Target: copper resistance protein CopC from Alphaproteobacteria, MNHFLKLLTLVSFGTAVFSQALAHSDIEMTIPDNEAILEEVPETITIHMISKVRLTKVEMQYEDHPIVKIDISEYKKFQKEFTLTIETMGAGIYGIFWRALGQDGHPMNGSFTFTVIE

Starting design, a nanobody numbered sequentially from its first residue: QVQLQESGGGLVQAGGSLRLSCKASGIIFPEYIMTWYRQAPGKERELVALITEDGDPSTVDSVKGRFTISRDNVQNTVYLEMNNLKPEDTAVYYCNAMNDDRDEEYWGQGTQVTVSS

Every structure and every effect described here comes from a computer model, and no experiment has yet checked any of them.

What happens if S58, a small polar residue in the binder's CDR2, loses its side chain through the substitution S58G?

Prediction: S58G is predicted to be harmful. In the starting design, the S58 side chain touches the target's F78 and Q103 and hydrogen-bonds to the backbone of Q103. Glycine has no side chain to do either, which probably accounts for the loss. The model cannot place this candidate with confidence, so its own contacts are unknown.

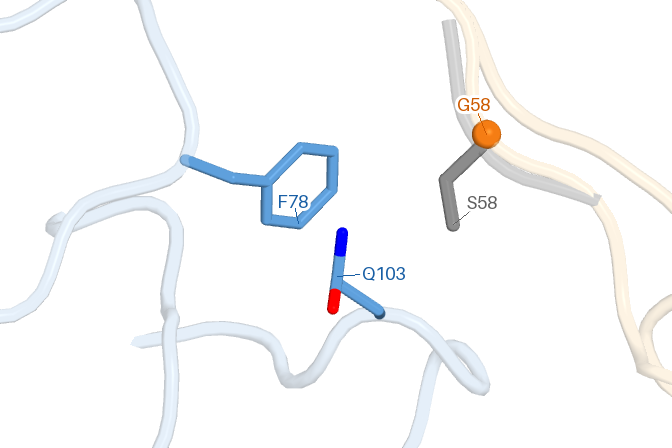
S58G, with the old side chain in gray, the new residue in orange and the target's F78 and Q103 in blue, the variant being laid onto the earlier design's pose. These views use one predicted model apiece and draw its polar contacts as dashes; the text follows the consensus of the predictions, so the two can differ.

Suppose the same position keeps a polar side chain but gains a negative charge, S58D. How does this candidate compare?

Prediction: the predicted effect is negative, and the best design so far is still the starting one. Serine's contacts with the target's F78 and Q103 are no longer reliably modelled, and the binding pose is uncertain. A likely reason is the added charge, since neither of those two target residues carries an opposite charge to balance it.

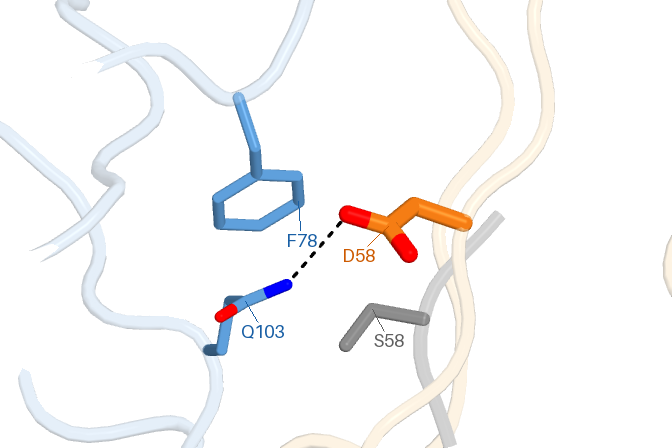
S58D beside the target's F78 and Q103.

D101 lies in the binder's CDR3. Does lengthening its acidic side chain by one carbon, D101E, change anything?

Prediction: D101E is predicted to be harmless, ranking about level with the best design so far, which stays unchanged. D101 forms a salt bridge with the target's K69 and packs against it, while its backbone hydrogen-bonds to the same lysine. E101 keeps the backbone bond but loses the salt bridge, and rests on the target's I72 instead. The even result suggests that the salt bridge adds little here, or that the new contact makes up for it.

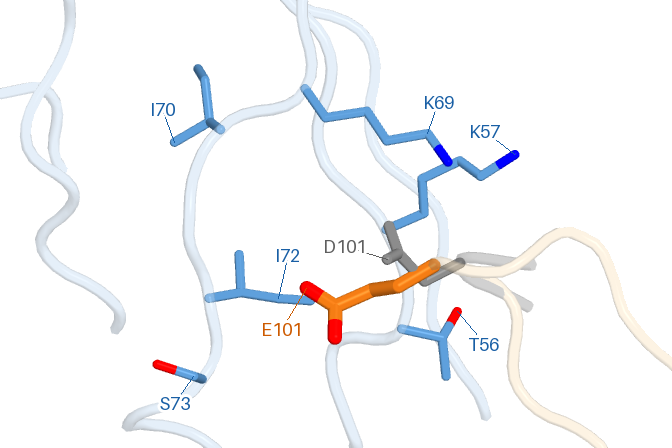
D101E with the target's T56, K57, K69, I70, I72 and S73.

What if a greasy residue in CDR1 becomes a polar one, through the substitution I33N?

Prediction: the candidate is less likely to bind, by the model. I33 makes only light contact with the target's R54, T56 and L101, yet replacing it leaves no pose the model trusts. Asparagine is polar where isoleucine is hydrophobic, so it is probably a poorer neighbor for L101.

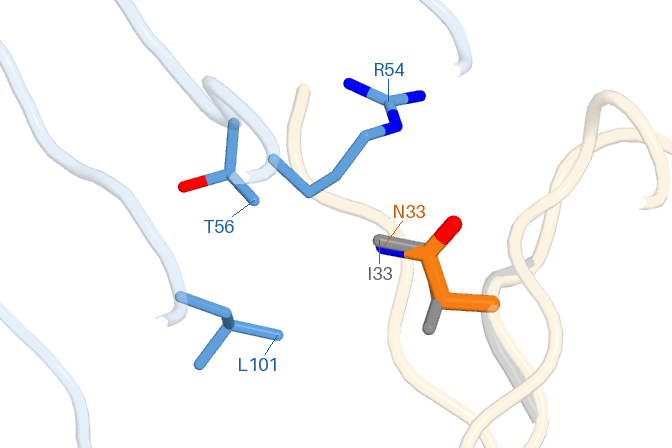
I33N near the target's R54, T56 and L101, the variant laid onto the earlier design's pose.

Now two substitutions arrive together: T52L in CDR2 and D100F in CDR3. Both replace a polar side chain with a hydrophobic one. What does the pair do?

Prediction: the pair is predicted to be helpful, and both substitutions are carried forward. The binder shifts on the target. T52 had touched the target's R54 and F78 and hydrogen-bonded to the backbone of K76; L52 packs on T56. D100 had paired with the target's R99 and hydrogen-bonded to T56; F100 packs on R99, L101 and P107. Other binder residues lose polar contacts, including E53's salt bridge with the target's R54, while I33, Y37 and L47 gain packing. The gain plausibly comes from greater hydrophobic contact, but this candidate cannot show how much each substitution contributes.

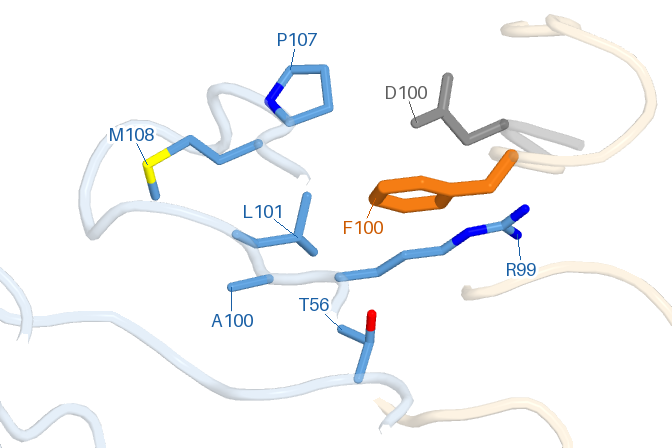
D100F with the target's T56, R99, A100, L101, P107 and M108, the old binder laid onto the new pose.

Starting from that design, what follows if CDR2 becomes greasier with S58L while CDR3 becomes acidic with F100E?

Prediction: the predicted effect is strongly negative, so neither substitution is kept. In the shifted pose, S58 hydrogen-bonds to the target's R54 and to the backbone of K76, and F100 packs on R99, L101 and P107. With both residues changed, the model finds no dependable pose. Leucine cannot make serine's side-chain hydrogen bonds, and glutamate is a poor match for the hydrophobic L101 and P107. Either change could be to blame.

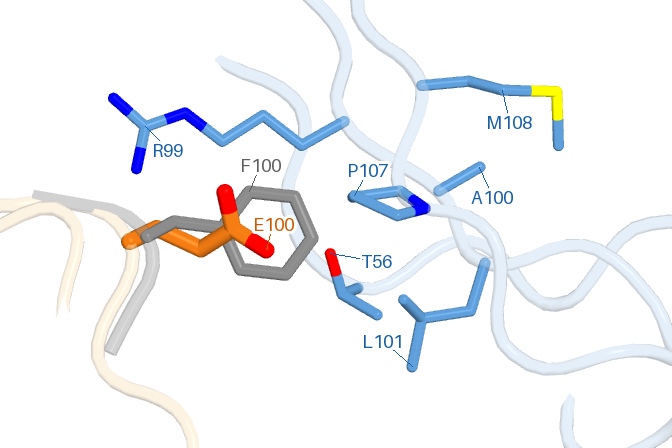
F100E with the target's T56, R99, A100, L101, P107 and M108, the variant laid onto the earlier design's pose.

M98, also in CDR3, is flexible and hydrophobic. Does an aromatic ring serve better there, as in M98F?

Prediction: M98F is predicted to be very helpful, and it joins the best design so far. M98 packs on the target's L101 and P107, whereas F98 packs on P107 alone. Elsewhere, the binder's P57 gains a backbone hydrogen bond to the target's R54, and Y37 loses its contact with G105. Aromatic rings often pack well against proline, which may explain part of this large gain.

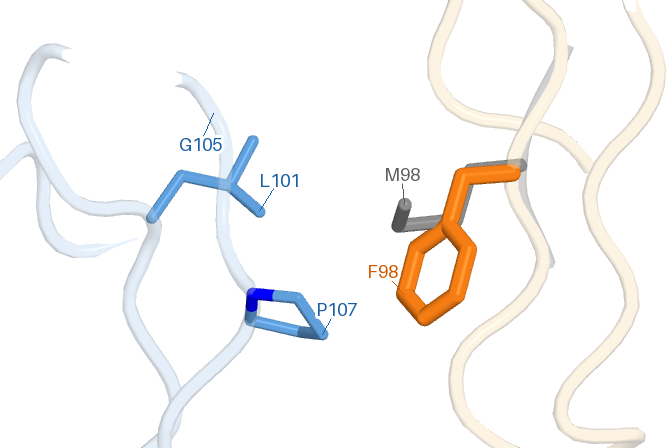
M98F with the target's L101, G105 and P107.

Could two hydrophobic trims in CDR2, L50I and P57A, be tolerated together?

Prediction: this candidate is less likely to bind, by the model, and is set aside. L50 packs on the target's R54 and F78, while I50 keeps R54 but trades F78 for L101. P57 gives a backbone hydrogen bond to R54, and A57 makes only slight contact with R54 and K76. F100 also loses its contact with T56. The lost hydrogen bond and the lost F78 packing may both matter, but the pair does not separate them.

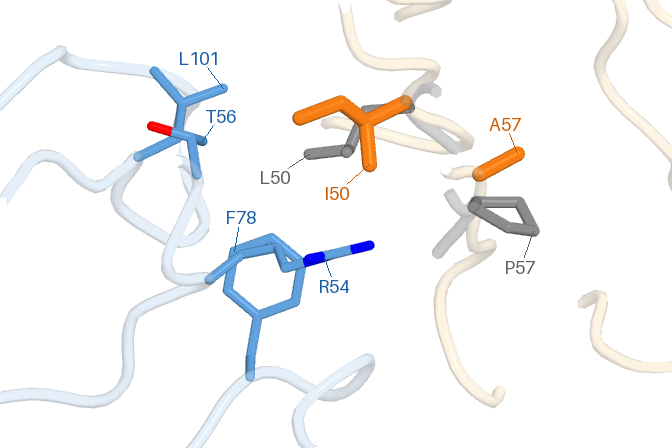
L50I and P57A with the target's R54, T56, F78 and L101.

F100 is now aromatic. What does adding a hydroxyl group to the ring do, through F100Y?

Prediction: F100Y is predicted to be harmful. F100 packs on the target's T56, R99, L101 and P107. Y100 keeps R99 and P107, and its side chain gains hydrogen bonds to the backbone of A100 and M108, but the packing on T56 and L101 disappears. Here the new polar bonds apparently do not repay the lost contact, so F100 remains.

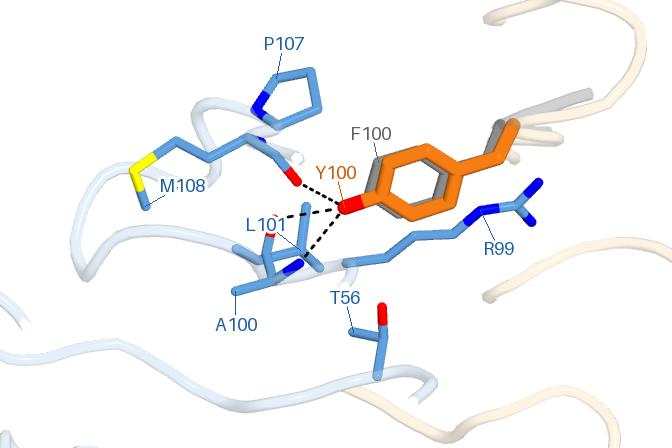
F100Y with the target's T56, R99, A100, L101, P107 and M108.

How does position 58 respond to a long, positively charged side chain, S58R?

Prediction: far less likely to bind, by the model. S58 touches and hydrogen-bonds to the target's R54, and also hydrogen-bonds to the backbone of K76. Placing arginine there leaves the binding pose unresolved. Repulsion is the likely problem, because R54 and K76 are themselves positively charged. The best design so far keeps S58.

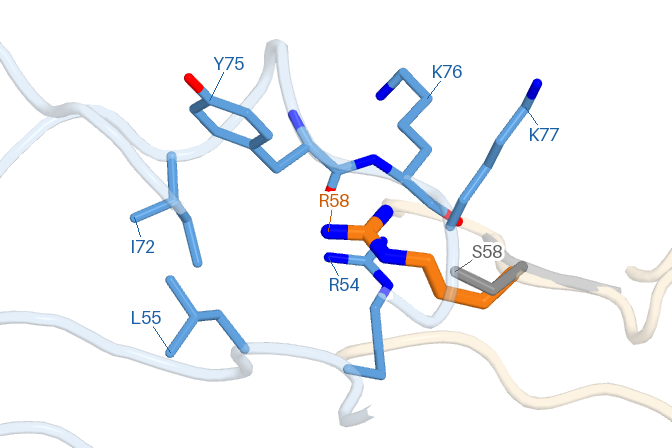
S58R with the target's R54, L55, I72, Y75, K76 and K77, the variant laid onto the earlier design's pose.

Is the leucine at position 52 needed? The substitution L52G removes its side chain.

Prediction: the predicted effect is strongly negative, and L52 stays. L52 packs on the target's T56, and G52 holds no steady contact with the target. The damage spreads: D56 loses its salt bridge with R54, P57 loses its backbone hydrogen bond to R54, and F100 loses T56. New packing by Y37 and L50 does not compensate. The missing hydrophobic side chain is the simplest explanation.

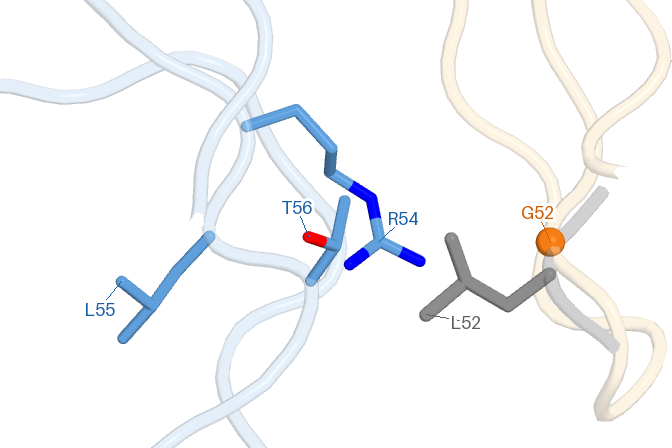
L52G with the target's R54, L55 and T56.

Can P57 in CDR2 give way to a large, charged residue, P57R?

Prediction: P57R is predicted to be neutral, about equal to the best design so far, which does not change. P57 and R57 both make a backbone hydrogen bond to the target's R54. Since that contact does not use the side chain, its survival may explain why the swap is tolerated.

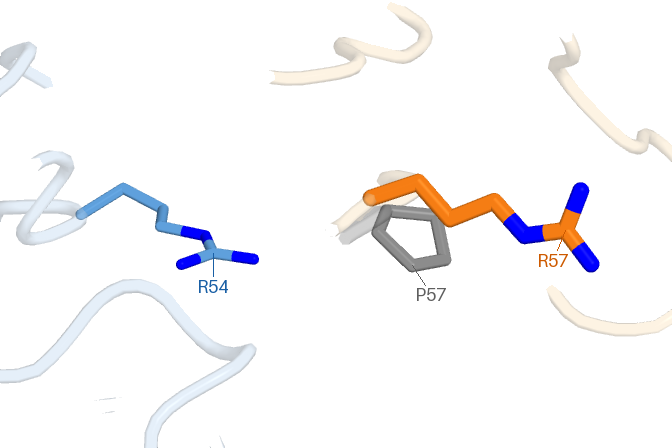
P57R beside the target's R54.

Position 58 again: what if serine loses only its hydroxyl group, through S58A?

Prediction: S58A is predicted to be harmful, and serine is retained. A58 still packs on the target's R54, but the side-chain hydrogen bonds to R54 and to the backbone of K76 are gone. D56 also loses its salt bridge with R54, while L50 gains contact with L101. The lost polar contacts are the likely cause.

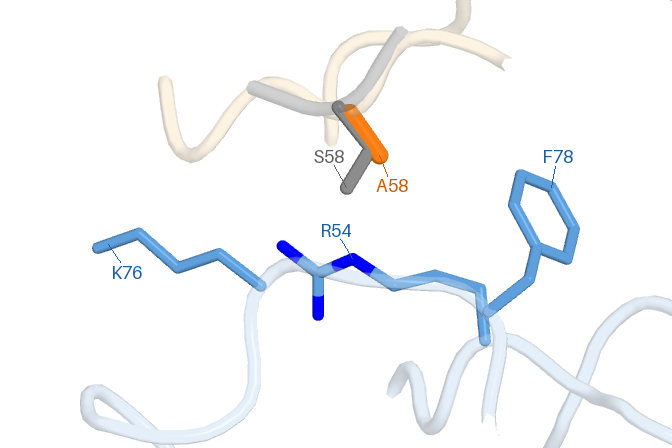
S58A with the target's R54, K76 and F78.

Does F98 need its ring, or will a branched hydrophobic side chain do, as in F98L?

Prediction: this candidate is far less likely to bind, by the model. F98 packs firmly on the target's P107, whereas L98 only grazes P107 and L101. F100 loses its packing on T56, and Y37 gains G105. Leucine is hydrophobic too, so greasiness alone seems insufficient; the aromatic ring probably matters. F98 stays.

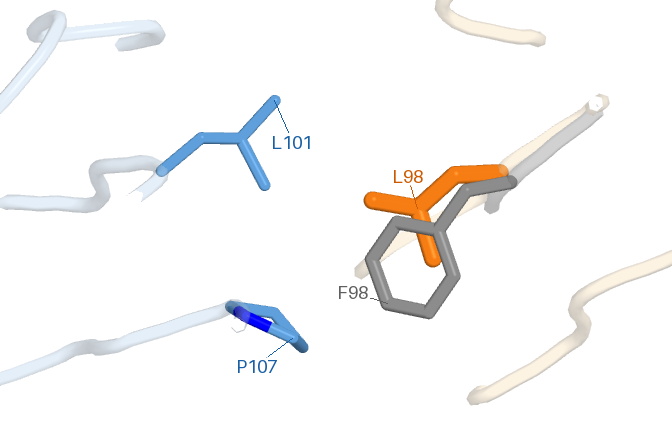
F98L with the target's L101 and P107.

D56 sits in CDR2 among the target's positive charges. What if it becomes a small, uncharged residue, D56S?

Prediction: D56S is predicted to be helpful and is carried forward. D56 forms salt bridges with the target's R54 and K76, while S56 makes only a hydrogen bond to R54. In exchange, L52 now packs on R54 as well as T56. The contacts do not clearly explain why giving up two salt bridges should help.

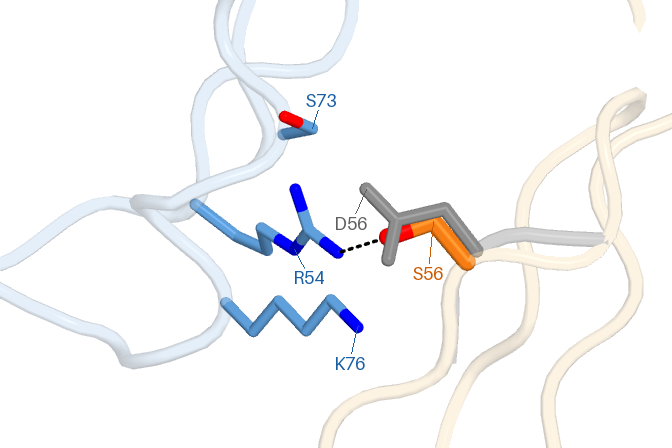
D56S with the target's R54, S73 and K76.

With S56 in place, how do I33L in CDR1 and L52H in CDR2 fare as a pair?

Prediction: the predicted effect is strongly negative, and neither is adopted. I33 packs on the target's T56 and L101, and L52 on R54 and T56. After the double change, no pose is modelled with confidence. Histidine is more polar than leucine and probably suits this packing less well, but the share owed to I33L cannot be told.

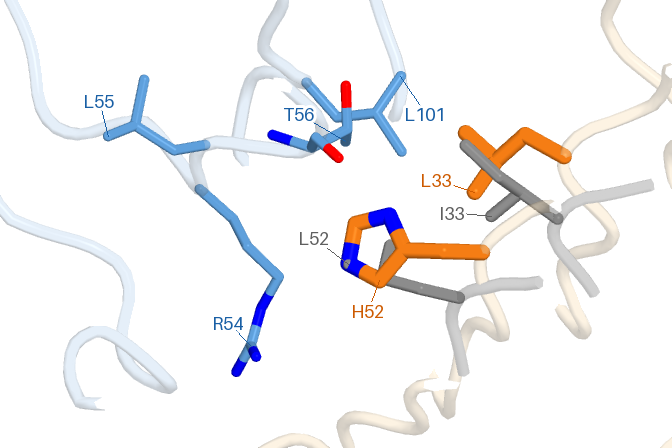
L52H and I33L with the target's R54, L55, T56 and L101.

F98L can also be tried in the design that carries S56. Does the changed background alter the answer?

Prediction: F98L is again predicted to be harmful, though by a smaller margin than before D56S. F98's packing on the target's P107 again shrinks to a light touch on P107 and L101. I33 loses L101, and P57 loses its backbone hydrogen bond to R54. The same inference holds: an aromatic ring appears to suit P107 better than leucine does.

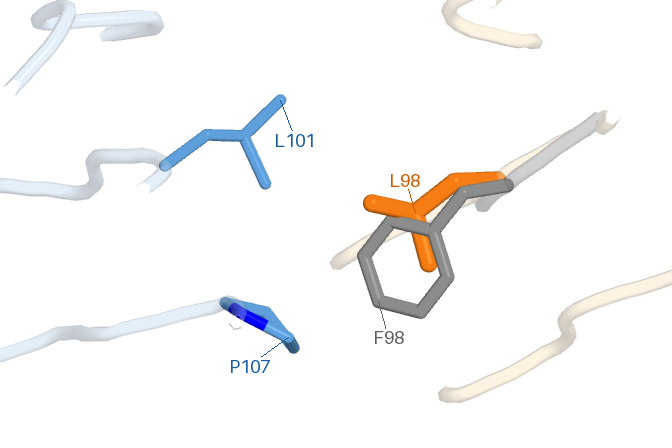
F98L with the target's L101 and P107, in the design carrying S56.

The best design overall carries T52L, D56S, M98F and D100F, and is predicted to be far better than the starting one: QVQLQESGGGLVQAGGSLRLSCKASGIIFPEYIMTWYRQAPGKERELVALILEDGSPSTVDSVKGRFTISRDNVQNTVYLEMNNLKPEDTAVYYCNAFNFDRDEEYWGQGTQVTVSS

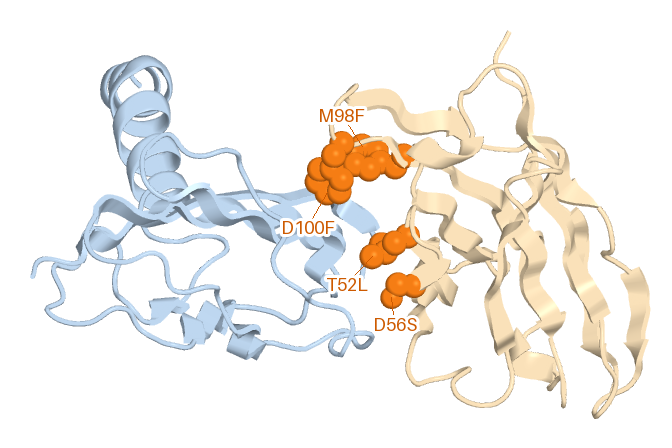
The whole final complex, with the target in pale blue, the binder in pale orange and the side chains that differ from the start as orange spheres.

What does this target want from a binder, then? The predictions favor a hydrophobic core ringed by a few well-placed polar contacts. In CDR3, position 98 favors phenylalanine against the target's P107, with leucine a poor substitute. Position 100 favors phenylalanine over tyrosine, packing on T56, R99, L101 and P107. In CDR2, leucine at position 52 is favored over glycine, although its first benefit came jointly with D100F. Position 58 favors serine, small and able to hydrogen-bond to R54 and the backbone of K76; glycine, alanine, aspartate and arginine all do worse there. Position 56 favors serine over aspartate, for reasons the contacts leave open. Position 57 seems tolerant as long as its backbone bond to R54 survives. In CDR1, position 33 favors isoleucine over asparagine, while leucine there remains untested on its own. The predictions advise against adding positive charge beside R54 and K76, putting polar groups into the hydrophobic core, and assuming that an extra salt bridge or hydrogen bond will repay lost packing.